Designing an antibody against a bacterial PD-(D/E)XK nuclease superfamily protein

The target is a bacterial protein of the PD-(D/E)XK nuclease superfamily, or possibly one domain of it. The binding site lies mostly on beta strands, where methionines and tryptophans sit beside charged residues and loops. The binder is an antibody Fv. Structures and outcomes alike come from computation, so every effect described here is an unverified prediction.

Target sequence: MVAASGVKVQSEVLTSRGRIDLVVMTAHTTWIMEFKCGQSAEAGLRQIYEKGYADRYRGLGKKLMLMGIGFDSGKRCVSGWRMEATNDGNGHK

Starting binder: VH: QVQLQQSGPELVRPGVSVKISCKGSGYTFTDYEMHWVKQSHAESLEWIGVILPQLNLINYNQKFKDKATMTVDISSSTAYLELARLTSEDSAIYYCARQDIDTNALKYWGQGTLVTVSS VL: DIVMTQTPKFLLVSAGDKVTITCKASQSVDKYLTWYQQKPGQSPKLLIYYASKRHTGVPDRFTGSGYGTDFTFTISTVQAEDLAVYFCQQNLETRYTFGGGTKVEIK

This is the structural model for those sequences.
């Protein structure tokens, strides 16, 4: 995964309730991503909600994209993904 | 005012390739999935694949894996569908459609690009 | 791939009739079932998402229901402007498939 120019990428971001696999920040959007090997993309998305990973990124005036990504380790490829948008708490929509 | 503007109709001979464009405007192009859909006749919609530009994630319908190539040009907010080695079976209307996160559905559609392969 | 079987393929009805269209998935798609309307010469239009939620601006005569493998789309009192082809689509994860479509004509 390659960061584009003007994009901030943070991996393995520690929180009080767990570790976020990847955070990608662009000018307009913060992406919070969880990868699951051998599990569905839905499981990754559920973990983001259950661990409250978005909480530290609310109120910053950016769109939040929550993303679960399934990975097939046998084929070494992304098997699928599921995204949900959430507001940053101040109604940017 | 999300808009998807596709390139014009193509009339081509068998065996050549064609590249269709879809320019997105009114939204942050890199944040949303772009899908491609083939319509061979009024009652036939086939999903070709999806590209997510921000992360360069791509997934193809297996039927189209050796026929279609999806790319994007982020600087121009344009998605492309290239169709290789055309046959009469490739004659169809091709749509780009942008996924909408809130509905998890293809909410925004281009006007369609007619590709006609002379047999 | 998940096969979506849509029935019937064709309906000829009178204005005011009830239209019922079904979609069956070859495996569970949970709630991830969408209905589109395509009027002649137009691009598809989103009507129903998450199996039963009406998209903004869609008249309440259009309803959807179902979960898992069996889904139903209904037009309670069909109008002349509802002449279209209707498609279901599963959108579980990133590998979508469409049903075969149902052409609705008004006599």
């Amino acid at each position: 995964m390659v960061a584009a120019s003007g994009v901030k990428v943070q991996s393995e971001v520690l929180t009080s309730r767990g570790r976020i696999d990847l955070v990608v920040m662009t000018a307009h959007t913060t992406w919070i991503m969880e990868f699951k090997c051998g599990q569905s993309a839905e499981a990754g998305l559920r973990q983001i909600y259950e661990k409250g990973y978005a909480d530290r990124y609310r109120g910053l005036g950016k769109k939040l994209m929550l993303m679960g990504i399934g990975f097939d380790s046998g084929k070494r490829c992304v098997s699928g993904w599921r995204m949900e948008a959430t507001n940053d708490g101040n109604g940017h929509k | 005012q999300v808009q998807l503007q596709q390139s014009g109709p193509e009339l081509v001979r068998p065996g050549v390739s064609v590249k269709i464009s879809c320019k997105g405007s009114g939204y942050t192009f890199t944040d949303y999935e772009m899908h491609w859909v083939k319509q061979s006749h009024a009652e036939s919609l086939e999903w070709i694949g999806v590209i997510l530009p921000q992360l360069n994630l791509i997934n193809y319908n297996q039927k189209f894996k050796d026929k279609a190539t999806m790319t994007v040009d982020i600087s121009s907010s344009t998605a492309y569908l290239e169709l290789a080695r055309l046959t009469s079976e490739d004659s169809a209307i091709y749509y780009c459609a942008r996924q909408d996160i809130d509905t998890n559905a293809l909410k925004y559609w281009g006007q369609g690009t007619l590709v006609t392969v002379s047999s | 791939d998940i096969v979506m079987t849509q029935t019937p393929k064709f309906l000829l009805v009178s204005a005011g009739d009830k239209v019922t269209i079904t979609c069956k998935a070859s495996q569970s798609v949970d709630k991830y079932l969408t209905w589109y309307q395509q009027k002649p010469g137009q691009s598809p239009k989103l009507l129903i998402y998450y199996a039963s939620k009406r998209h903004t601006g869609v008249p309440d005569r259009f309803t959807g229901s179902g979960y898992g493998t069996d889904f139903t789309f209904t037009i309670s009192t069909v109008q002349a402007e509802d002449l279209a082809v209707y498609f279901c689509q599963q959108n579980l994860e990133t590998r979508y498939t469409f049903g075969g479509g149902t052409k609705v004509e008004i006599k």

Numbering runs sequentially along each chain, without an antibody numbering scheme. Binder residues are marked heavy or light, and unmarked residues belong to the target. Each trial modifies the best design so far, called the parent sequence.

The first trial is light E93D, in CDR-L3, where the glutamate only brushes S40, A41, E42, G80, W81 and R82. Bearing this substitution, the binder is predicted to bind with about the same strength. The shorter aspartate grazes just W81 and R82, so the extra reach seems to matter little. The parent sequence stays.

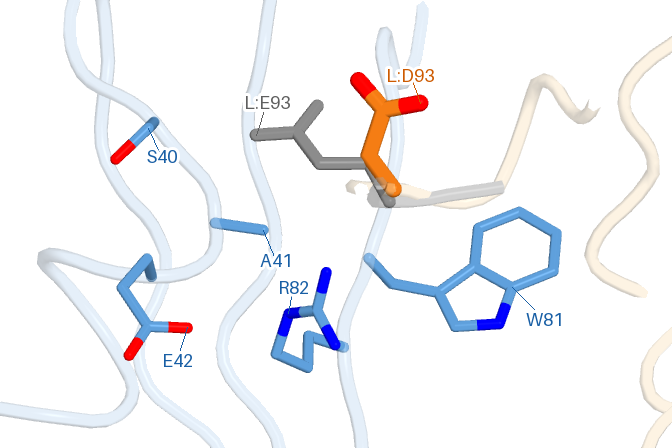
Light E93D near S40, A41, E42, W81 and R82, with the old side chain gray, the new one orange and target residues blue. Throughout, dashed lines are the polar contacts of just the one model drawn; the discussion ignores those that don't recur across predictions.

Next come heavy T28I and heavy I101V. The CDR-H1 threonine hardly reaches H28, while the CDR-H3 isoleucine rests on M65, M83, E84 and A85. The computed verdict is that the pair stabilizes binding. Heavy I28 now lies against H28, and heavy V101 keeps M83 and A85. Added nonpolar contact at the loop may explain the gain, though neither substitution is tested alone. Both are carried forward.

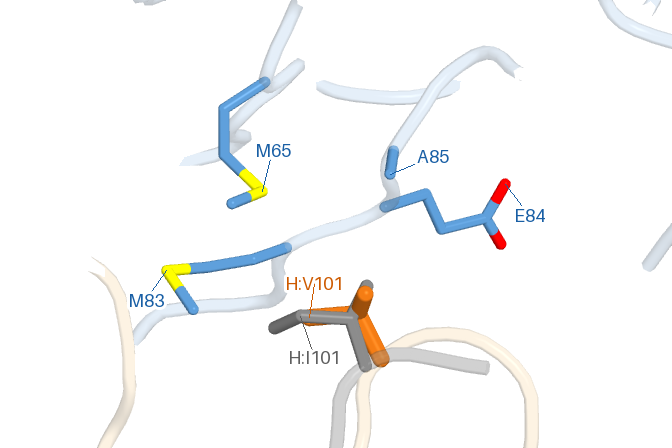
Heavy I101V beside M65, M83, E84 and A85.

Heavy Y32L is then paired with light L92Y. The CDR-H1 tyrosine hydrogen-bonds to K63, and the CDR-L3 leucine skims R82. This variant's predicted affinity sinks below that of the parent sequence, and it is dropped. Light Y92 gains a backbone hydrogen bond to R82, but heavy L32 has no hydroxyl to offer K63. Hydrogen bonds from heavy N104 to R82 and light E93 to A41 also vanish, so the cost may be spread widely.

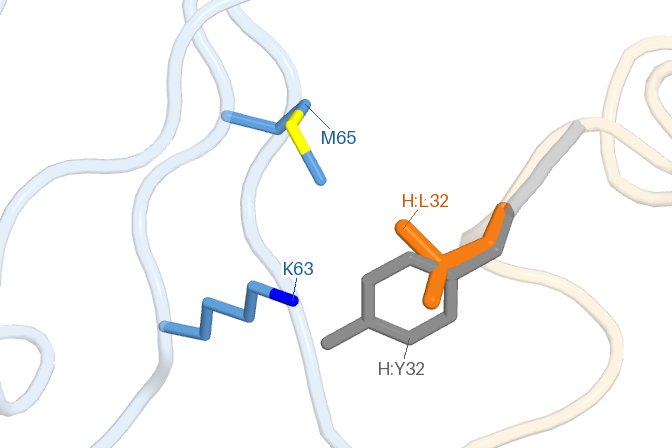
Heavy Y32L beside K63 and M65.

Light L92H changes that same leucine at the fringe of R82 by itself. The model rates the variant an equivalent binder. Histidine makes equally faint contact, suggesting that this side chain contributes little. The parent sequence is unchanged.

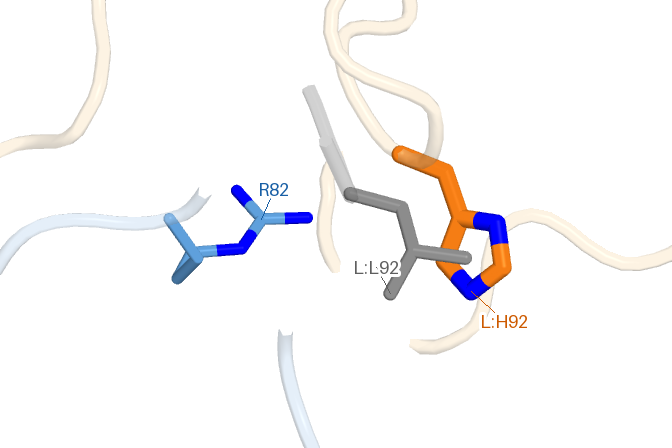
Light L92H near R82.

The following trial combines heavy I28S with light K31E. The isoleucine lies on H28, and the CDR-L1 lysine hydrogen-bonds to the backbone of K93. With these substitutions, the binder is predicted to rank below the parent sequence. Light E31 finds a hydrogen bond to H92 instead, while the small heavy S28 loses steady contact with the target. This fits a benefit from nonpolar bulk beside H28, although the charge reversal could also be responsible. Neither is kept.

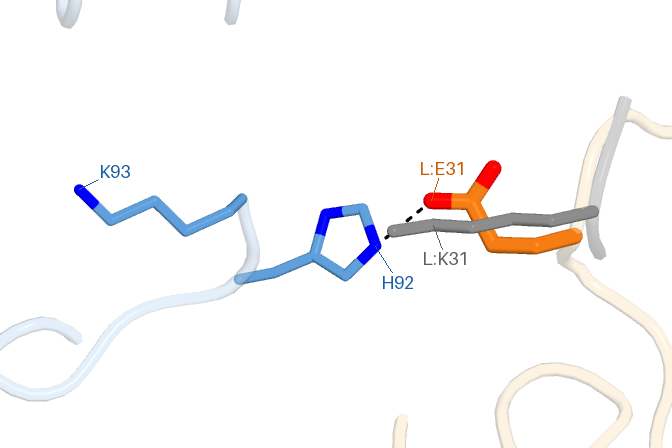
Light K31E beside H92 and K93.

Now consider heavy L52D with heavy N104Y. The CDR-H2 leucine nestles among W31, M67 and M83, and the CDR-H3 asparagine hydrogen-bonds to R82. This variant is expected to bind far less tightly than the parent sequence and is discarded. The model cannot place it reliably, so its contacts are unknown. Burying a carboxylate among nonpolar residues is usually costly, but the bulky tyrosine may contribute too.

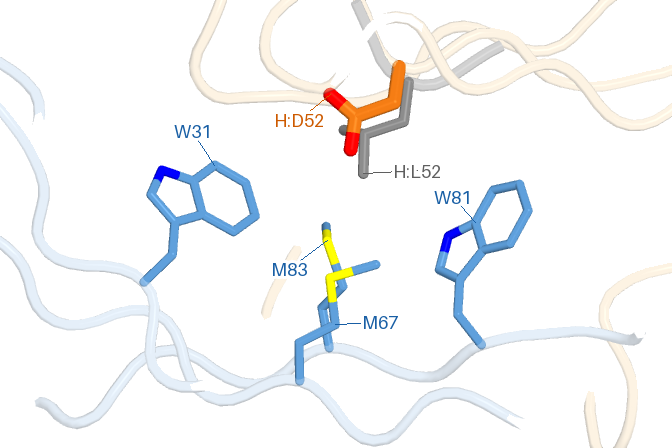
Heavy L52D, laid onto the pose of the parent sequence, with W31, M67, W81 and M83.

Heavy E33M and heavy V101Y follow. The CDR-H1 glutamate hydrogen-bonds to W81 and touches M83, while the valine contacts M83 and A85. Bearing both, the binder is predicted to hold the target less strongly. Heavy M33 lies against W81 and M83 without the hydrogen bond, and heavy Y101 extends to M65. The added packing may not repay the lost polar contact, or the ring may be too large. The parent sequence stands.

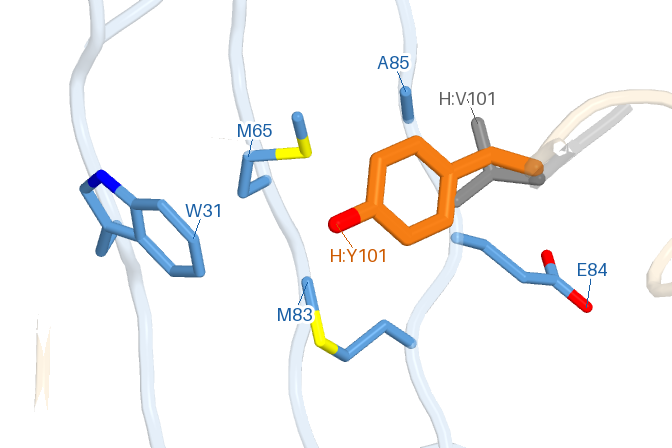
Heavy V101Y among W31, M65, M83, E84 and A85.

Heavy N104Q lengthens the amide side chain that hydrogen-bonds to R82. In the model, this change stabilizes binding. Glutamine keeps that bond and adds one to the backbone of M83, although light Y32 loses its bond to E42. The extra methylene probably lets the amide reach the strand's main chain. This variant becomes the parent sequence.

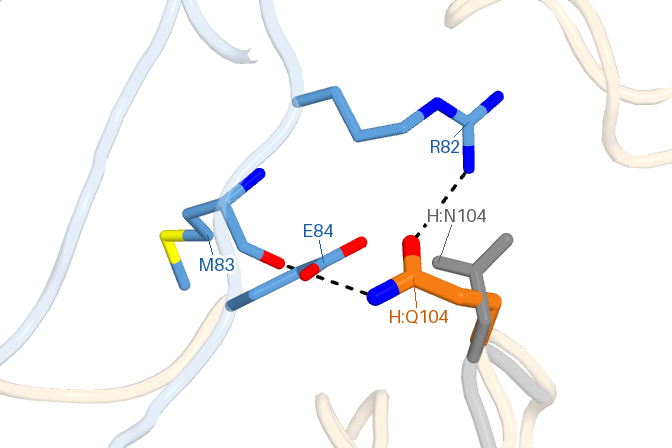
Heavy N104Q beside R82, M83 and E84.

Light H55N alters a CDR-L2 residue with no lasting target contact. Predicted affinity stays about level with the parent sequence. The asparagine is also out of reach, which probably explains the result, and the return of the bond between light Y32 and E42 brings no evident benefit. The substitution is not adopted.

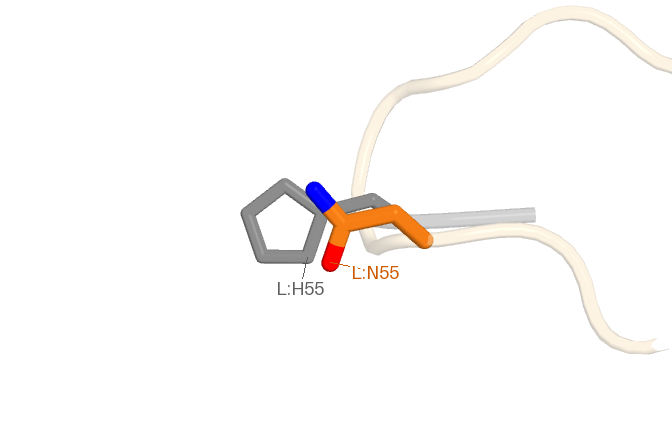
Light H55N, with no target residue close enough to be drawn.

The next trial joins heavy D31S to heavy L57P. The CDR-H1 aspartate forms a salt bridge with K63, hydrogen-bonds to T29 and leans on W31, while the CDR-H2 leucine rests on W81. The prediction is a severely impaired binder. Serine retains only the T29 hydrogen bond. Proline still touches W81, but heavy L55 loses M67. Both the missing charge and a backbone distorted by proline are plausible causes, and the pair is rejected.

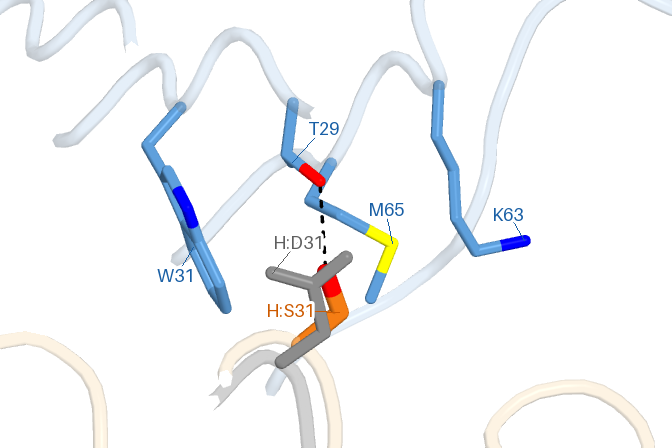
Heavy D31S beside T29, W31, K63 and M65.

Heavy L55F is tried with light N91S. The CDR-H2 leucine contacts M33 and M67, and the CDR-L3 asparagine makes a backbone hydrogen bond to R82. With this pair, the binder is predicted to rank above the parent sequence. Phenylalanine keeps both methionines and spreads onto V24 and W31, while serine preserves the backbone bond. Fuller coverage of the hydrophobic patch is the likelier explanation, though the two effects are not separated. Both enter the parent sequence.

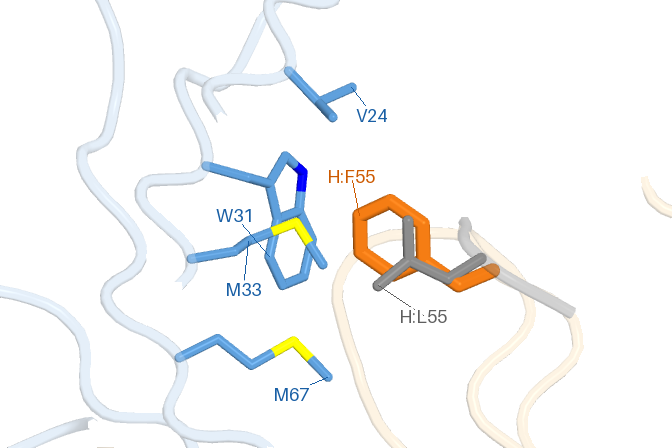
Heavy L55F among V24, W31, M33 and M67.

Heavy D31N and heavy Q104F replace the aspartate paired with K63 and the glutamine bonded to R82 and M83. The variant should bind less tightly in the model, and it is set aside. Heavy N31 keeps T29 and W31 but loses the salt bridge. Heavy F104 lies against R82 and E84 without hydrogen bonds. Either loss of polar contact could account for the decline.

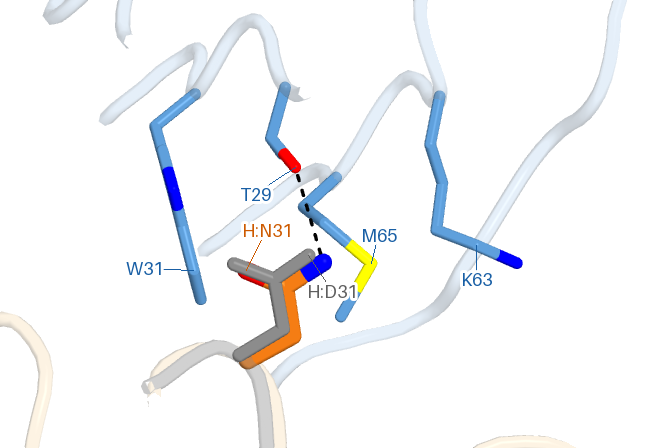
Heavy D31N beside T29, W31, K63 and M65.

Heavy D31N appears again, now with heavy F55Y, altering the partner of K63 and the ring that covers V24, W31, M33 and M67. Bearing these substitutions, the binder is predicted to bind less strongly. The salt bridge is again absent, and heavy Y55 loses V24, perhaps because its hydroxyl suits that nonpolar spot poorly. The parent sequence remains.

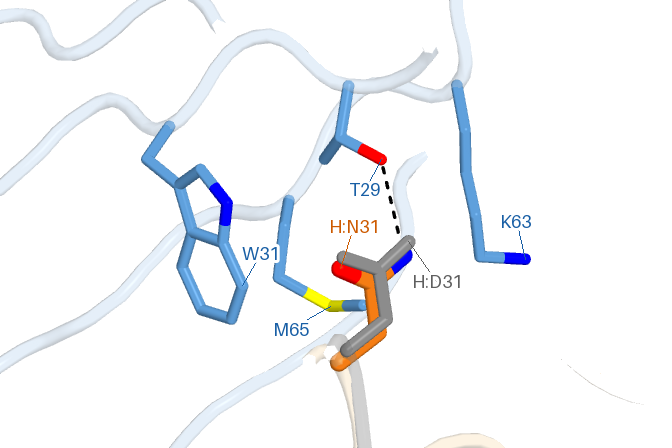
Heavy D31N with T29, W31, K63 and M65 around it.

Light T94I replaces a CDR-L3 threonine that touches W81 and hydrogen-bonds to its backbone. The computed effect on binding is roughly neutral. Isoleucine gives up the bond but packs against both G80 and W81, apparently an even trade. Threonine is retained.

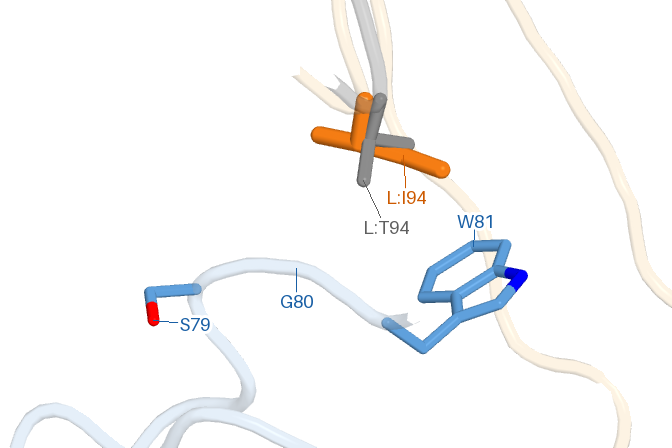
Light T94I beside S79, G80 and W81.

Heavy D31Y changes only the aspartate that engages T29, W31 and K63. Predicted affinity falls far below that of the parent sequence, so the aspartate stays. Tyrosine still touches T29 and W31 and hydrogen-bonds to T26, but it leaves K63. Serine, asparagine and tyrosine all lose the salt bridge, and every variant carrying one fares worse. That points to the negative charge, although tyrosine's bulk may add to the penalty.

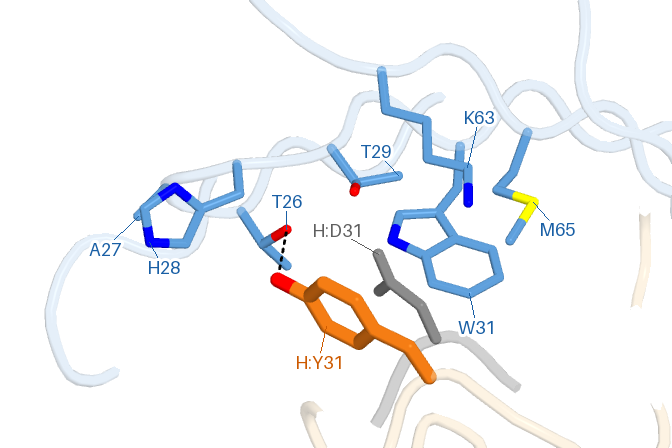
Heavy D31Y among T26, H28, T29, W31 and K63.

Light Y32L is combined with light L92D. The CDR-L1 tyrosine lies against R82, and the leucine now makes a backbone hydrogen bond to it. The model judges this an equivalent binder. Both new residues merely graze R82, suggesting that the lost contacts are worth little. The parent sequence is kept.

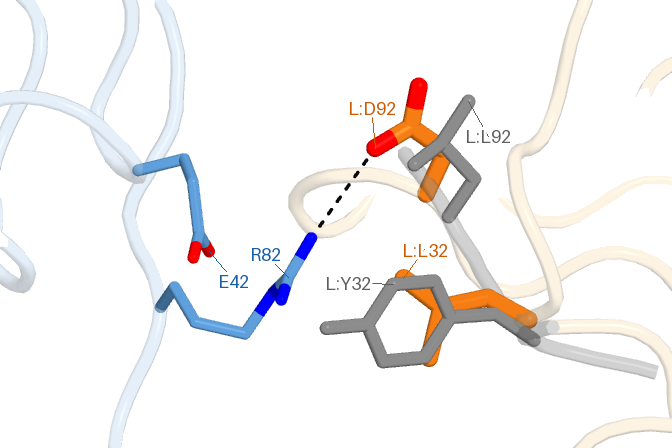
Light Y32L and light L92D near E42 and R82.

Heavy L52F and heavy I58H both fall in CDR-H2, where the leucine contacts M67 and M83 and the isoleucine just brushes W81. With these changes, the binder is predicted to rank below the parent sequence, and neither is kept. Heavy F52 adds W31 and W81, while heavy H58 remains marginal. The contacts do not explain the decline, though crowding is possible.

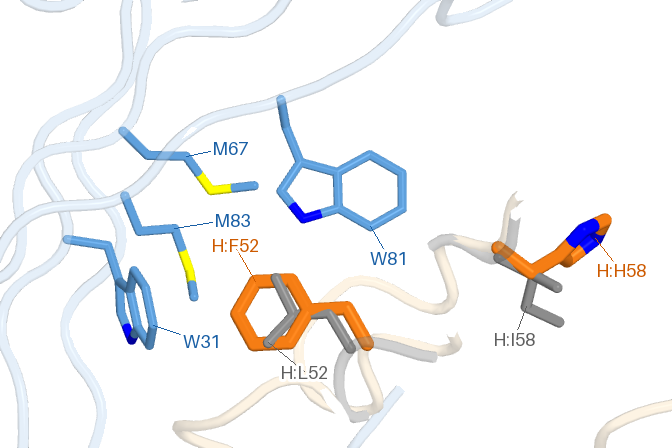
Heavy L52F and heavy I58H with W31, M67, W81 and M83.

The best design overall carries heavy T28I, heavy L55F, heavy I101V, heavy N104Q and light N91S. It is predicted to bind far better than the starting antibody, with a confidently modelled interface.

Final binder: VH: QVQLQQSGPELVRPGVSVKISCKGSGYIFTDYEMHWVKQSHAESLEWIGVILPQFNLINYNQKFKDKATMTVDISSSTAYLELARLTSEDSAIYYCARQDVDTQALKYWGQGTLVTVSS VL: DIVMTQTPKFLLVSAGDKVTITCKASQSVDKYLTWYQQKPGQSPKLLIYYASKRHTGVPDRFTGSGYGTDFTFTISTVQAEDLAVYFCQQSLETRYTFGGGTKVEIK

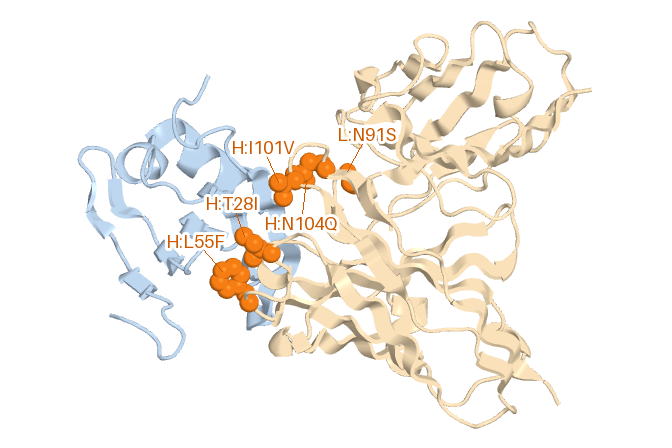
The final complex, with the target pale blue, the binder pale orange and side chains that differ from the start as orange spheres.

For this target, the predictions favor a nonpolar center bordered by specific polar contacts, mostly from the heavy chain. The patch formed by V24, W31, M33, M65, M67 and M83 is best covered by phenylalanine at heavy 55, leucine at heavy 52 and valine at heavy 101, with isoleucine at heavy 28 against nearby H28. K63 calls for aspartate at heavy 31, supported by tyrosine at heavy 32. W81 takes a hydrogen bond from heavy E33 and packing from heavy V50, heavy L57 and heavy N59. Glutamine at heavy 104 links R82 with the M83 backbone. Light positions 32, 55 and 92 to 94 appear tolerant of the changes tried, apart from unresolved doubt over light L92Y.

The predictions argue most clearly against replacing heavy D31. On evidence from paired substitutions, they also discourage a charge or a larger ring at heavy 52, proline at heavy 57, aromatics at heavy 101 or 104, and trading the hydrogen bonds of heavy Y32 or heavy E33 for nonpolar side chains.